Researcher: The target is a DUF2087 domain-containing protein from Chamaesiphon.

Target sequence: MALRVLSSFVENDLITEIPASRKKRRIILKWLVQKFELERRYSEQELNQIIKPIHIDTATLRRELVGYNMMQRDNSIYQRVPESDWRMDSNY

Starting minibinder: NMTIAELKAEARRLFNEIQGLMARLYAVLAAGGPDAQRISKEILDQIEVVFRKWQPVHRRLKRGERRARRAGLTPEEADLQ

Backbone model:
């Protein structure tokens, strides 16, 4: 499932389309969040600069990463969350 | 007006353009220098322009391929639609 979803929606580090299916979308987000360092804090601008070449809809991807608790936002600063704390369903 | 074959060719062309821009972006960031931030921003703007052209072509292609599959067409027949 995960490898098939990635091959369908990711090509050469570009997300070709954000999946409508929540299950498939979570798989894409798990791949995306690995682009960020665990011990690094990111401003929203830095986050957008990393995401934008991967997919231009940075706002949707930021919102989804926070919604699954794969990243935390505090005072416009983002940090990657350890996988043990990720949600199975988005709070959004 | 575009056939599935024409959509495939156009989507590939635009995707390759995005890939070239991504490679230039990463090279600028790796080299650094006083203009790196300005140049990377210009490249990111260009990526957005090309992506906005690519995305509707990609979506039309996927819809056309799905329609041809549901109609039972061979790959060759589908390309003419």
């Amino acid at each position: 499932m995960a490898l098939r979803v990635l091959s369908s929606f990711v090509e050469n580090d570009l997300i070709t389309e954000i999946p409508a299916s929540r299950k498939k979308r979570r798989i894409i987000l798990k791949w995306l969040v690995q682009k960020f360092e665990l011990e690094r804090r990111y401003s929203e601008q830095e986050l957008n600069q990393i995401i934008k070449p991967i997919h231009i809809d940075t706002a949707t991807l930021r919102r989804e990463l926070v919604g699954y608790n794969m990243m935390q936002r505090d005072n416009s600063i983002y940090q990657r969350v350890p996988e043990s704390d990720w949600r199975m369903d988005s709070n959004y | 007006n575009m056939t599935i074959a024409e959509l495939k060719a156009e989507a590939r062309r635009l995707f390759n353009e995005i890939q070239g821009l991504m490679a230039r972006l990463y090279a600028v960031l790796a080299a650094g220098g006083p203009d790196a931030q300005r140049i990377s921003k210009e490249i990111l703007d260009q990526i957005e322009v090309v992506f906005r052209k690519w995305q509707p072509v990609h979506r039309r292609l996927k819809r056309g391929e799905r329609r041809a599959r549901r109609a039972g067409l061979t790959p060759e027949e589908a390309d003419l639609q």

Modeller: Every structure and binding effect discussed here is a computer prediction rather than a measurement.

Researcher: The first swap is K41N, in the binder's second helix. K41 has no lasting contact with the target. What happens?

Modeller: It is predicted to weaken binding, so the starting design stays. The variant cannot be placed reliably on the target, and the contacts do not explain why.

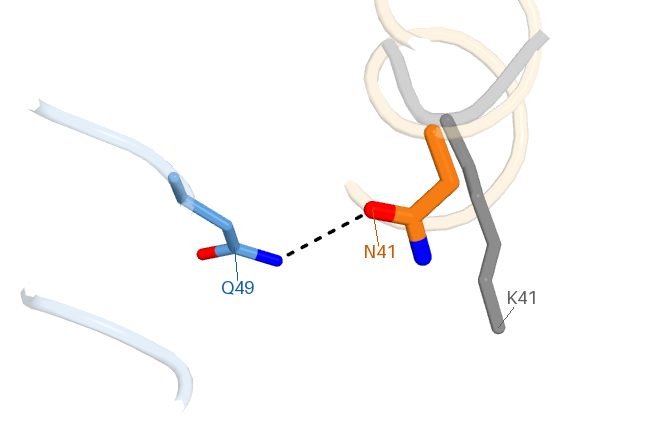
K41N is shown near target Q49, with the old side chain in gray, the new one in orange and the target residue in blue. These views use one predicted model apiece and draw its polar contacts as dashes; the text goes by what most predictions agree on, which may be fewer bonds.

Researcher: What about E48K? Binder E48 rests against target K52 and I56 and forms a salt bridge with K52.

Modeller: The predicted effect is strongly negative, and no dependable binding arrangement emerges. The swap puts a positive charge beside the target's lysine, so repulsion is a likely cause.

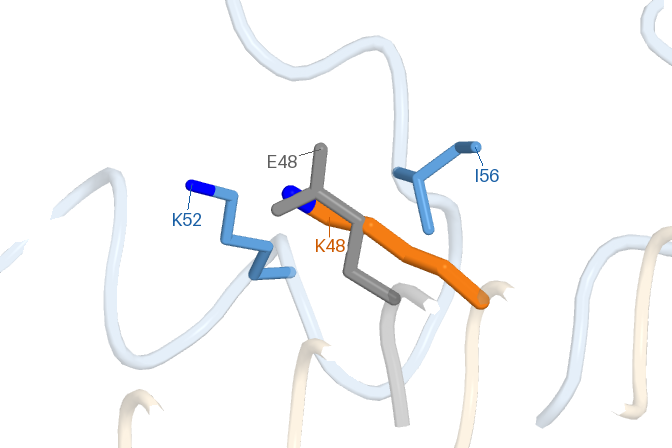
E48K is shown with target K52 and I56.

Researcher: R59A shortens an arginine farther along the second helix, one with no steady target partner in the starting design.

Modeller: The modelled interaction gets much weaker, and the binder's placement becomes uncertain. The starting contacts offer no explanation for so large a loss.

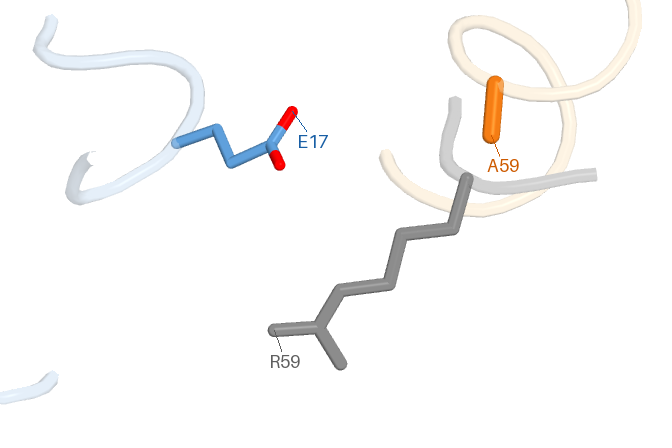
R59A is shown near target E17.

Researcher: And I47L? Binder I47 lies against target P53.

Modeller: That is computed to be highly unfavorable, with no trustworthy model of the complex. Leucine has the same size as isoleucine but branches at a different carbon, so shape may matter here, either against the proline or within the binder.

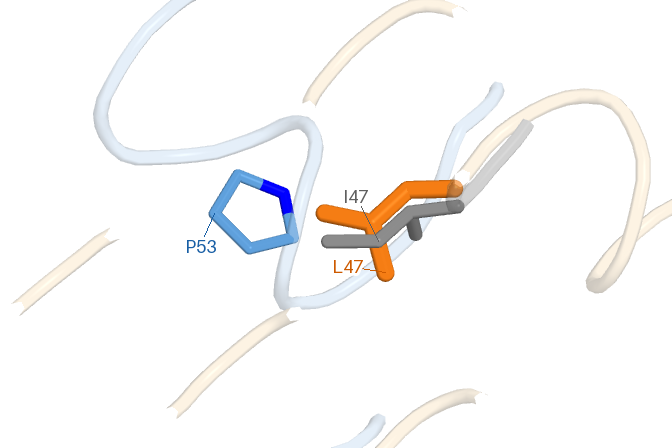
I47L is shown beside target P53.

Researcher: Next is F15Q+Q37F+L44D. Binder F15 covers target E11 and L14, Q37 grazes target Q45 and Q49, and L44 sits on target K52 and P53.

Modeller: Together they are predicted to weaken binding greatly, and the new contacts cannot be read with confidence. Making two hydrophobic contact residues polar plausibly costs packing, though no single swap can be blamed.

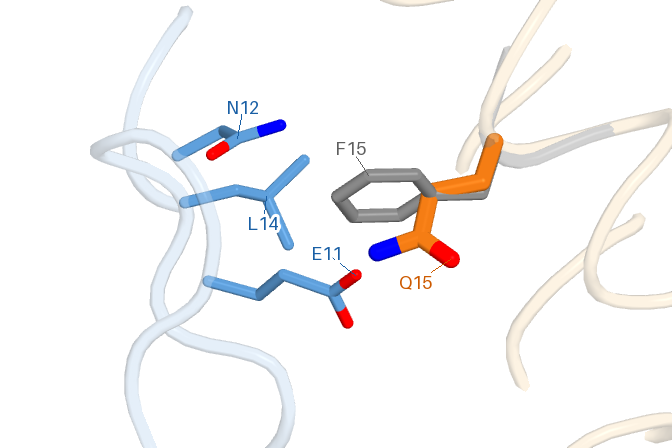
F15Q is shown with target E11, N12 and L14, with the variant overlaid on the earlier design's pose.

Researcher: G20A is in the binder's first helix, where G20 makes no consistent contact with the target.

Modeller: The predicted effect is positive, and this becomes the best design so far. A20 has no regular target partner either. Alanine favors a helix more than glycine does, so it may steady the stretch carrying the binder's contact residues Q19 and M22.

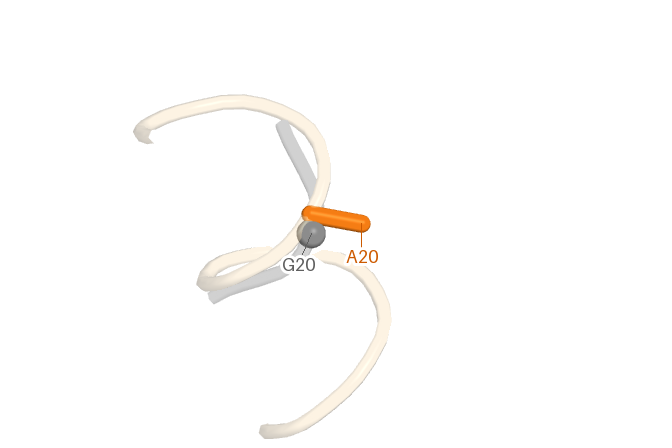
G20A is shown, with no target residue close enough to be drawn.

Researcher: With A20 in place, binder R59 forms a salt bridge with target E17. What does R59Y do?

Modeller: Predicted binding is about unchanged, so R59 stays. The tyrosine makes no lasting target contact, which suggests the bridge is dispensable. Since alanine fared badly earlier, a large side chain may help in some other way, although that swap was made without A20.

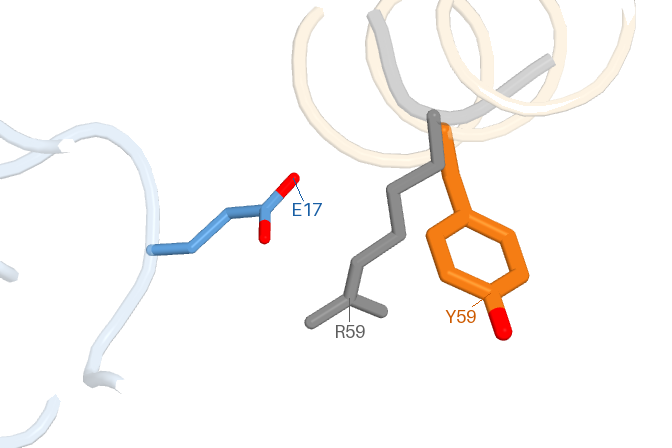
R59Y is shown with target E17.

Researcher: How about L44N? In this design, binder L44 lies against target Q49, K52 and P53.

Modeller: The modelled interaction gets far weaker, with no well-defined docking. Leucine probably suits the proline ring and the hydrocarbon part of the lysine better than a polar amide does. That also fits the loss in the variant containing L44D.

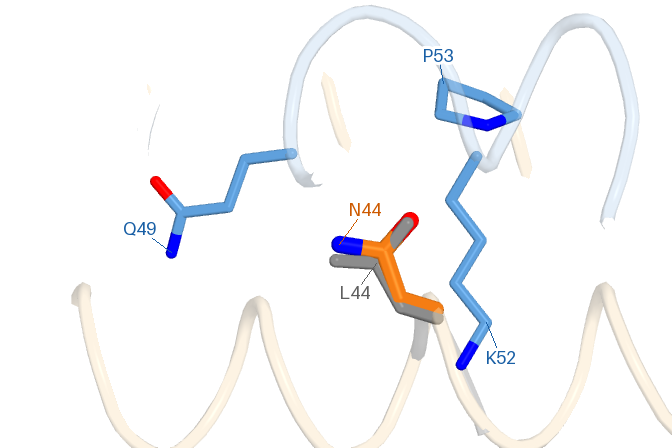
L44N is shown with target Q49, K52 and P53, with the variant overlaid on the earlier design's pose.

Researcher: M22L changes a first-helix methionine that only brushes target N12, D13 and P53.

Modeller: It is computed to be very unfavorable, and the binder no longer settles convincingly on the target. A shorter, branched side chain may lack the reach or flexibility this spot needs.

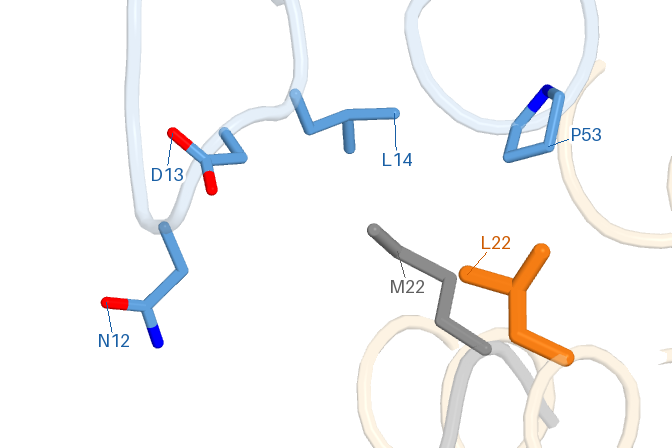
M22L is shown among target N12, D13, L14 and P53.

Researcher: And F51L? Binder F51, in the second helix, presses against target L14, H55 and I56.

Modeller: The swap is predicted to weaken binding sharply, leaving the arrangement of the complex unclear. Leucine is still hydrophobic, but it probably cannot span those residues as the broad, flat ring does.

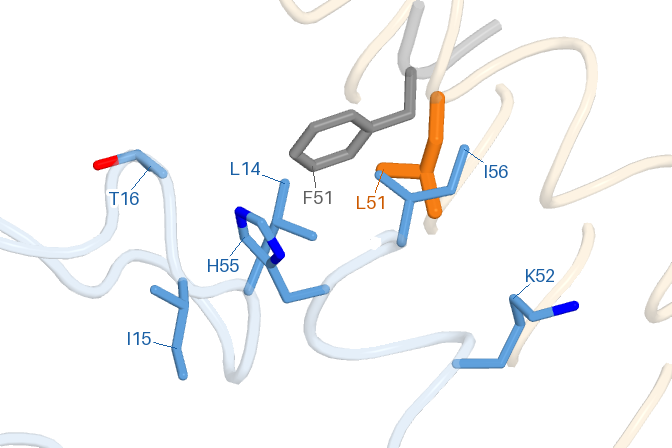
F51L is shown with surrounding target residues including L14, H55 and I56.

Researcher: M22R returns to the methionine that lightly touches target N12, D13 and P53. How does it fare?

Modeller: It is predicted to strengthen binding greatly, and joins G20A in the best design so far. R22 hydrogen-bonds to the backbone of target N12, D13 and P53 and rests against the latter two. Binder Q19 also gains a hydrogen bond to target N12, while binder I47 loses its packing against target P53. Arginine's length and hydrogen-bond donors likely let it tie together backbone oxygens from two segments of the target, which neither methionine nor leucine can do.

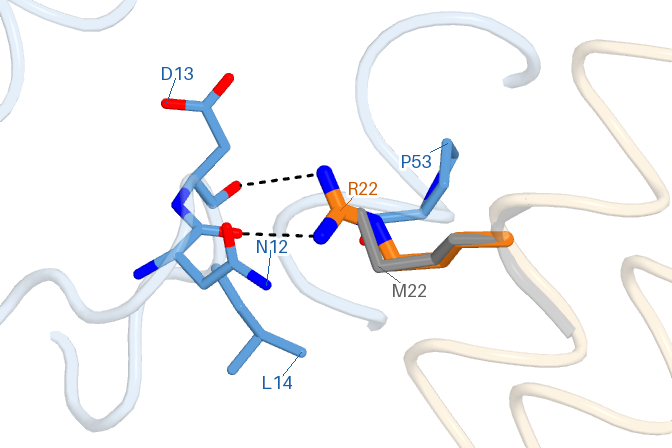
M22R is shown among target N12, D13, L14 and P53.

Researcher: From there, take E48A+R52M+R59F. Binder E48 pairs with target K52, both E48 and R52 lean on target I56, and R59 pairs with target E17.

Modeller: The predicted effect is negative, so none is kept. A48 only skims target K52 and I56, M52 still meets I56, and F59 lies against E17. Both salt bridges are gone, but the thinner packing at position 48 could matter too, and the causes cannot be separated.

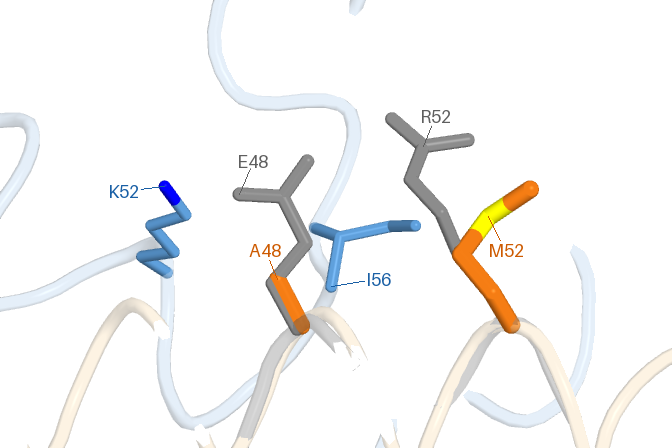
E48A+R52M is shown with target K52 and I56.

Researcher: What about K41N+K53R+W54Y? Neither binder lysine has a steady target contact, while W54 sits against target L14 and T16.

Modeller: The modelled interaction gets stronger, and all three swaps enter the best design so far. N41 grazes target Q49, R53 has no regular partner, and Y54 rests on target T16. Elsewhere, binder R12 gains a salt bridge with target E11, and Q19's hydrogen bond shifts to the backbone of target N12. Binder F15 loses a contact with target N12, and R59 loses its bridge to target E17. A small resettling of the interface may explain the gain, but no single swap earns the credit. K41N alone was unfavorable in the starting design, so it may be offset here or act differently in this context.

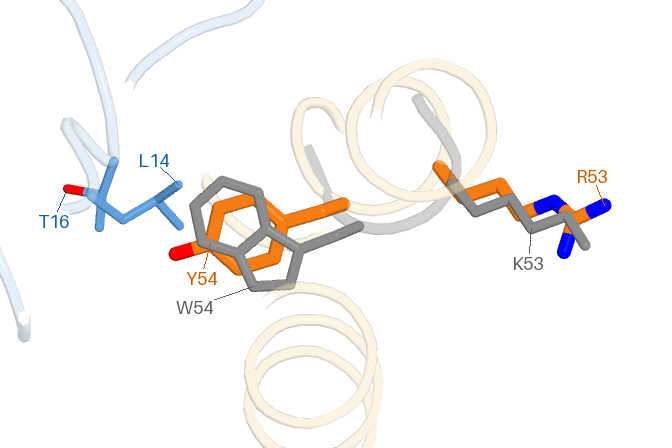
K53R+W54Y is shown with target L14 and T16.

Researcher: Next is R12H+D45N+I47A. Binder R12 has that bridge to target E11, D45 just reaches target K52, and I47 brushes target K52 and P53.

Modeller: This variant is computed to be strongly unfavorable. H12 and A47 have no lasting target contacts, while N45 still skims K52. The lost bridge could contribute, as could the loss of isoleucine's bulk, which would agree with the sensitivity seen for I47L.

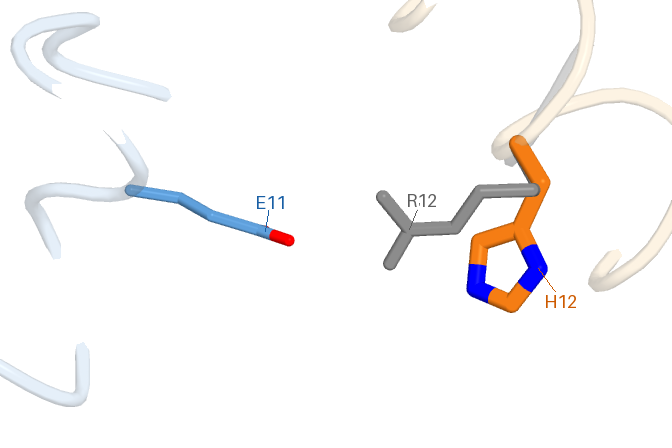
R12H is shown with target E11.

Researcher: And R12Y+E48V+Q55L? Binder R12 and E48 form salt bridges with target E11 and K52 respectively, E48 also meets target I56, and Q55 lightly touches target H55 and I56.

Modeller: The predicted effect is roughly neutral, so the swaps are not adopted. Y12 has no steady partner, V48 lies against target K52, and L55 against target H55 and I56. Binder I47 and F51 gain packing with target P53 and I54 respectively. Added hydrophobic contact may make up for the missing bridges, and neither bridge appears indispensable.

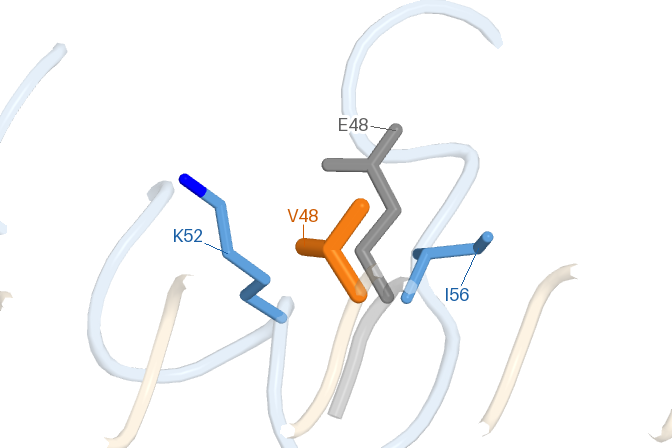
E48V is shown with target K52 and I56.

Researcher: Consider Q19H+F51M+Y54S. Binder Q19 touches target N12 and hydrogen-bonds to its backbone, F51 covers target L14, H55 and I56, and Y54 meets target T16.

Modeller: Binding is predicted to weaken greatly, and the complex is too uncertain to assign contacts. Removing two aromatic rings probably strips away packing, and histidine may not reproduce glutamine's hydrogen bond, but their shares of the loss are unknown.

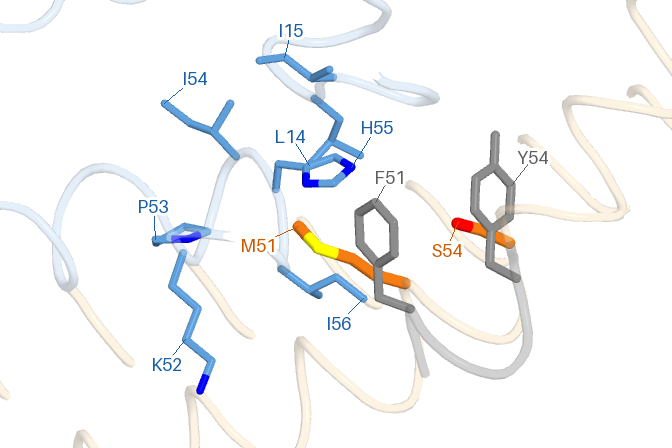
F51M+Y54S is shown with target residues including L14, H55 and I56.

Researcher: What does F51Y do alone? It adds a hydroxyl to the ring that lies on target L14, H55 and I56.

Modeller: The modelled interaction gets much weaker. Y51 keeps those contacts and adds a hydrogen bond to the backbone of target I15, but binder Q19 loses its bond to the backbone of target N12. The hydroxyl may be costly to bury, or may nudge the binder out of position. A new hydrogen bond need not be a net gain.

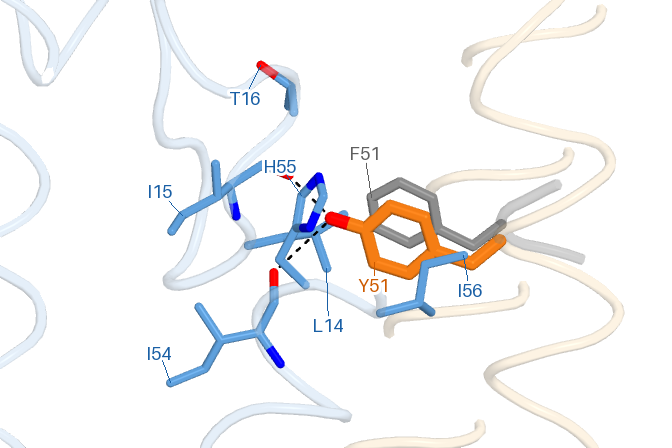
F51Y is shown with target residues including L14, I15, H55 and I56.

Researcher: And Y26E+I47F+F51N? Binder Y26 rests on target P53, I47 grazes target K52 and P53, and F51 again covers target L14, H55 and I56.

Modeller: The predicted effect is strongly negative. E26 has no steady contact, F47 meets target P53, and N51 retains only target I56. Binder F15 trades target E11 for N12, L29 gains contact with target Q49, and Q37 hydrogen-bonds to target Q45, while R12's salt bridge and Q19's bond to the target backbone disappear. Losing the F51 ring is a plausible cause, given the other swaps there, but this variant does not isolate it.

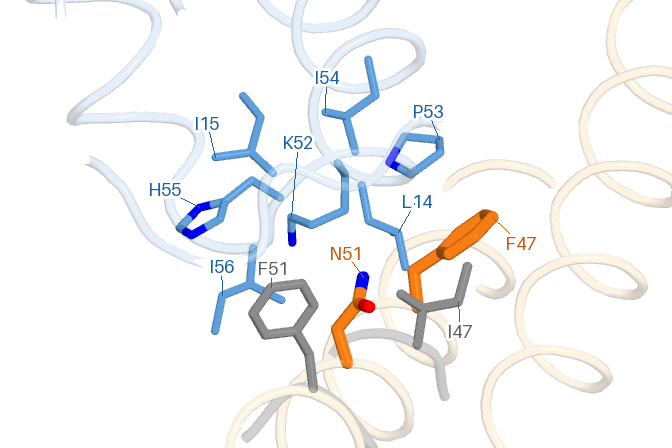
I47F+F51N is shown with target residues including L14, P53, H55 and I56.

Researcher: Which design is best overall?

Modeller: The one carrying G20A+M22R+K41N+K53R+W54Y. It is predicted to bind far better than the start, and its interface is modelled with confidence.

Final sequence: NMTIAELKAEARRLFNEIQALRARLYAVLAAGGPDAQRISNEILDQIEVVFRRYQPVHRRLKRGERRARRAGLTPEEADLQ

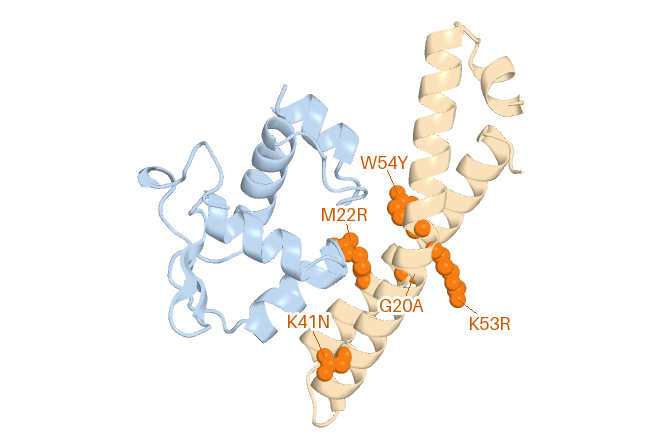
The final complex is shown with the target in pale blue, the binder in pale orange and the side chains that differ from the start as orange spheres.

Researcher: What does this target want from a binder?

Modeller: The predictions favor two helices that cover target L14 and the stretch from K52 to I56. The clearest preferences are arginine at binder position 22, reaching the backbone of target N12, D13 and P53, and phenylalanine at 51, against target L14, H55 and I56. Around them, binder F15 and I18 cover target L14, while L25, Y26 and L44 surround target P53. Isoleucine at 47 and alanine at 20 are favored despite little or no direct contact.

Toward the edges, binder Q19 hydrogen-bonds to the backbone of target N12, R52 meets target I56, and Y54 and H58 meet target T16. The salt bridges from binder R12 and E48 look replaceable when packing is added.

The predictions argue against a positive charge at binder position 48, a small polar residue at 44, leucine at 22 or 47, and alanine at 59. They also favor leaving F51 alone, since even leucine and tyrosine are computed to be highly unfavorable there.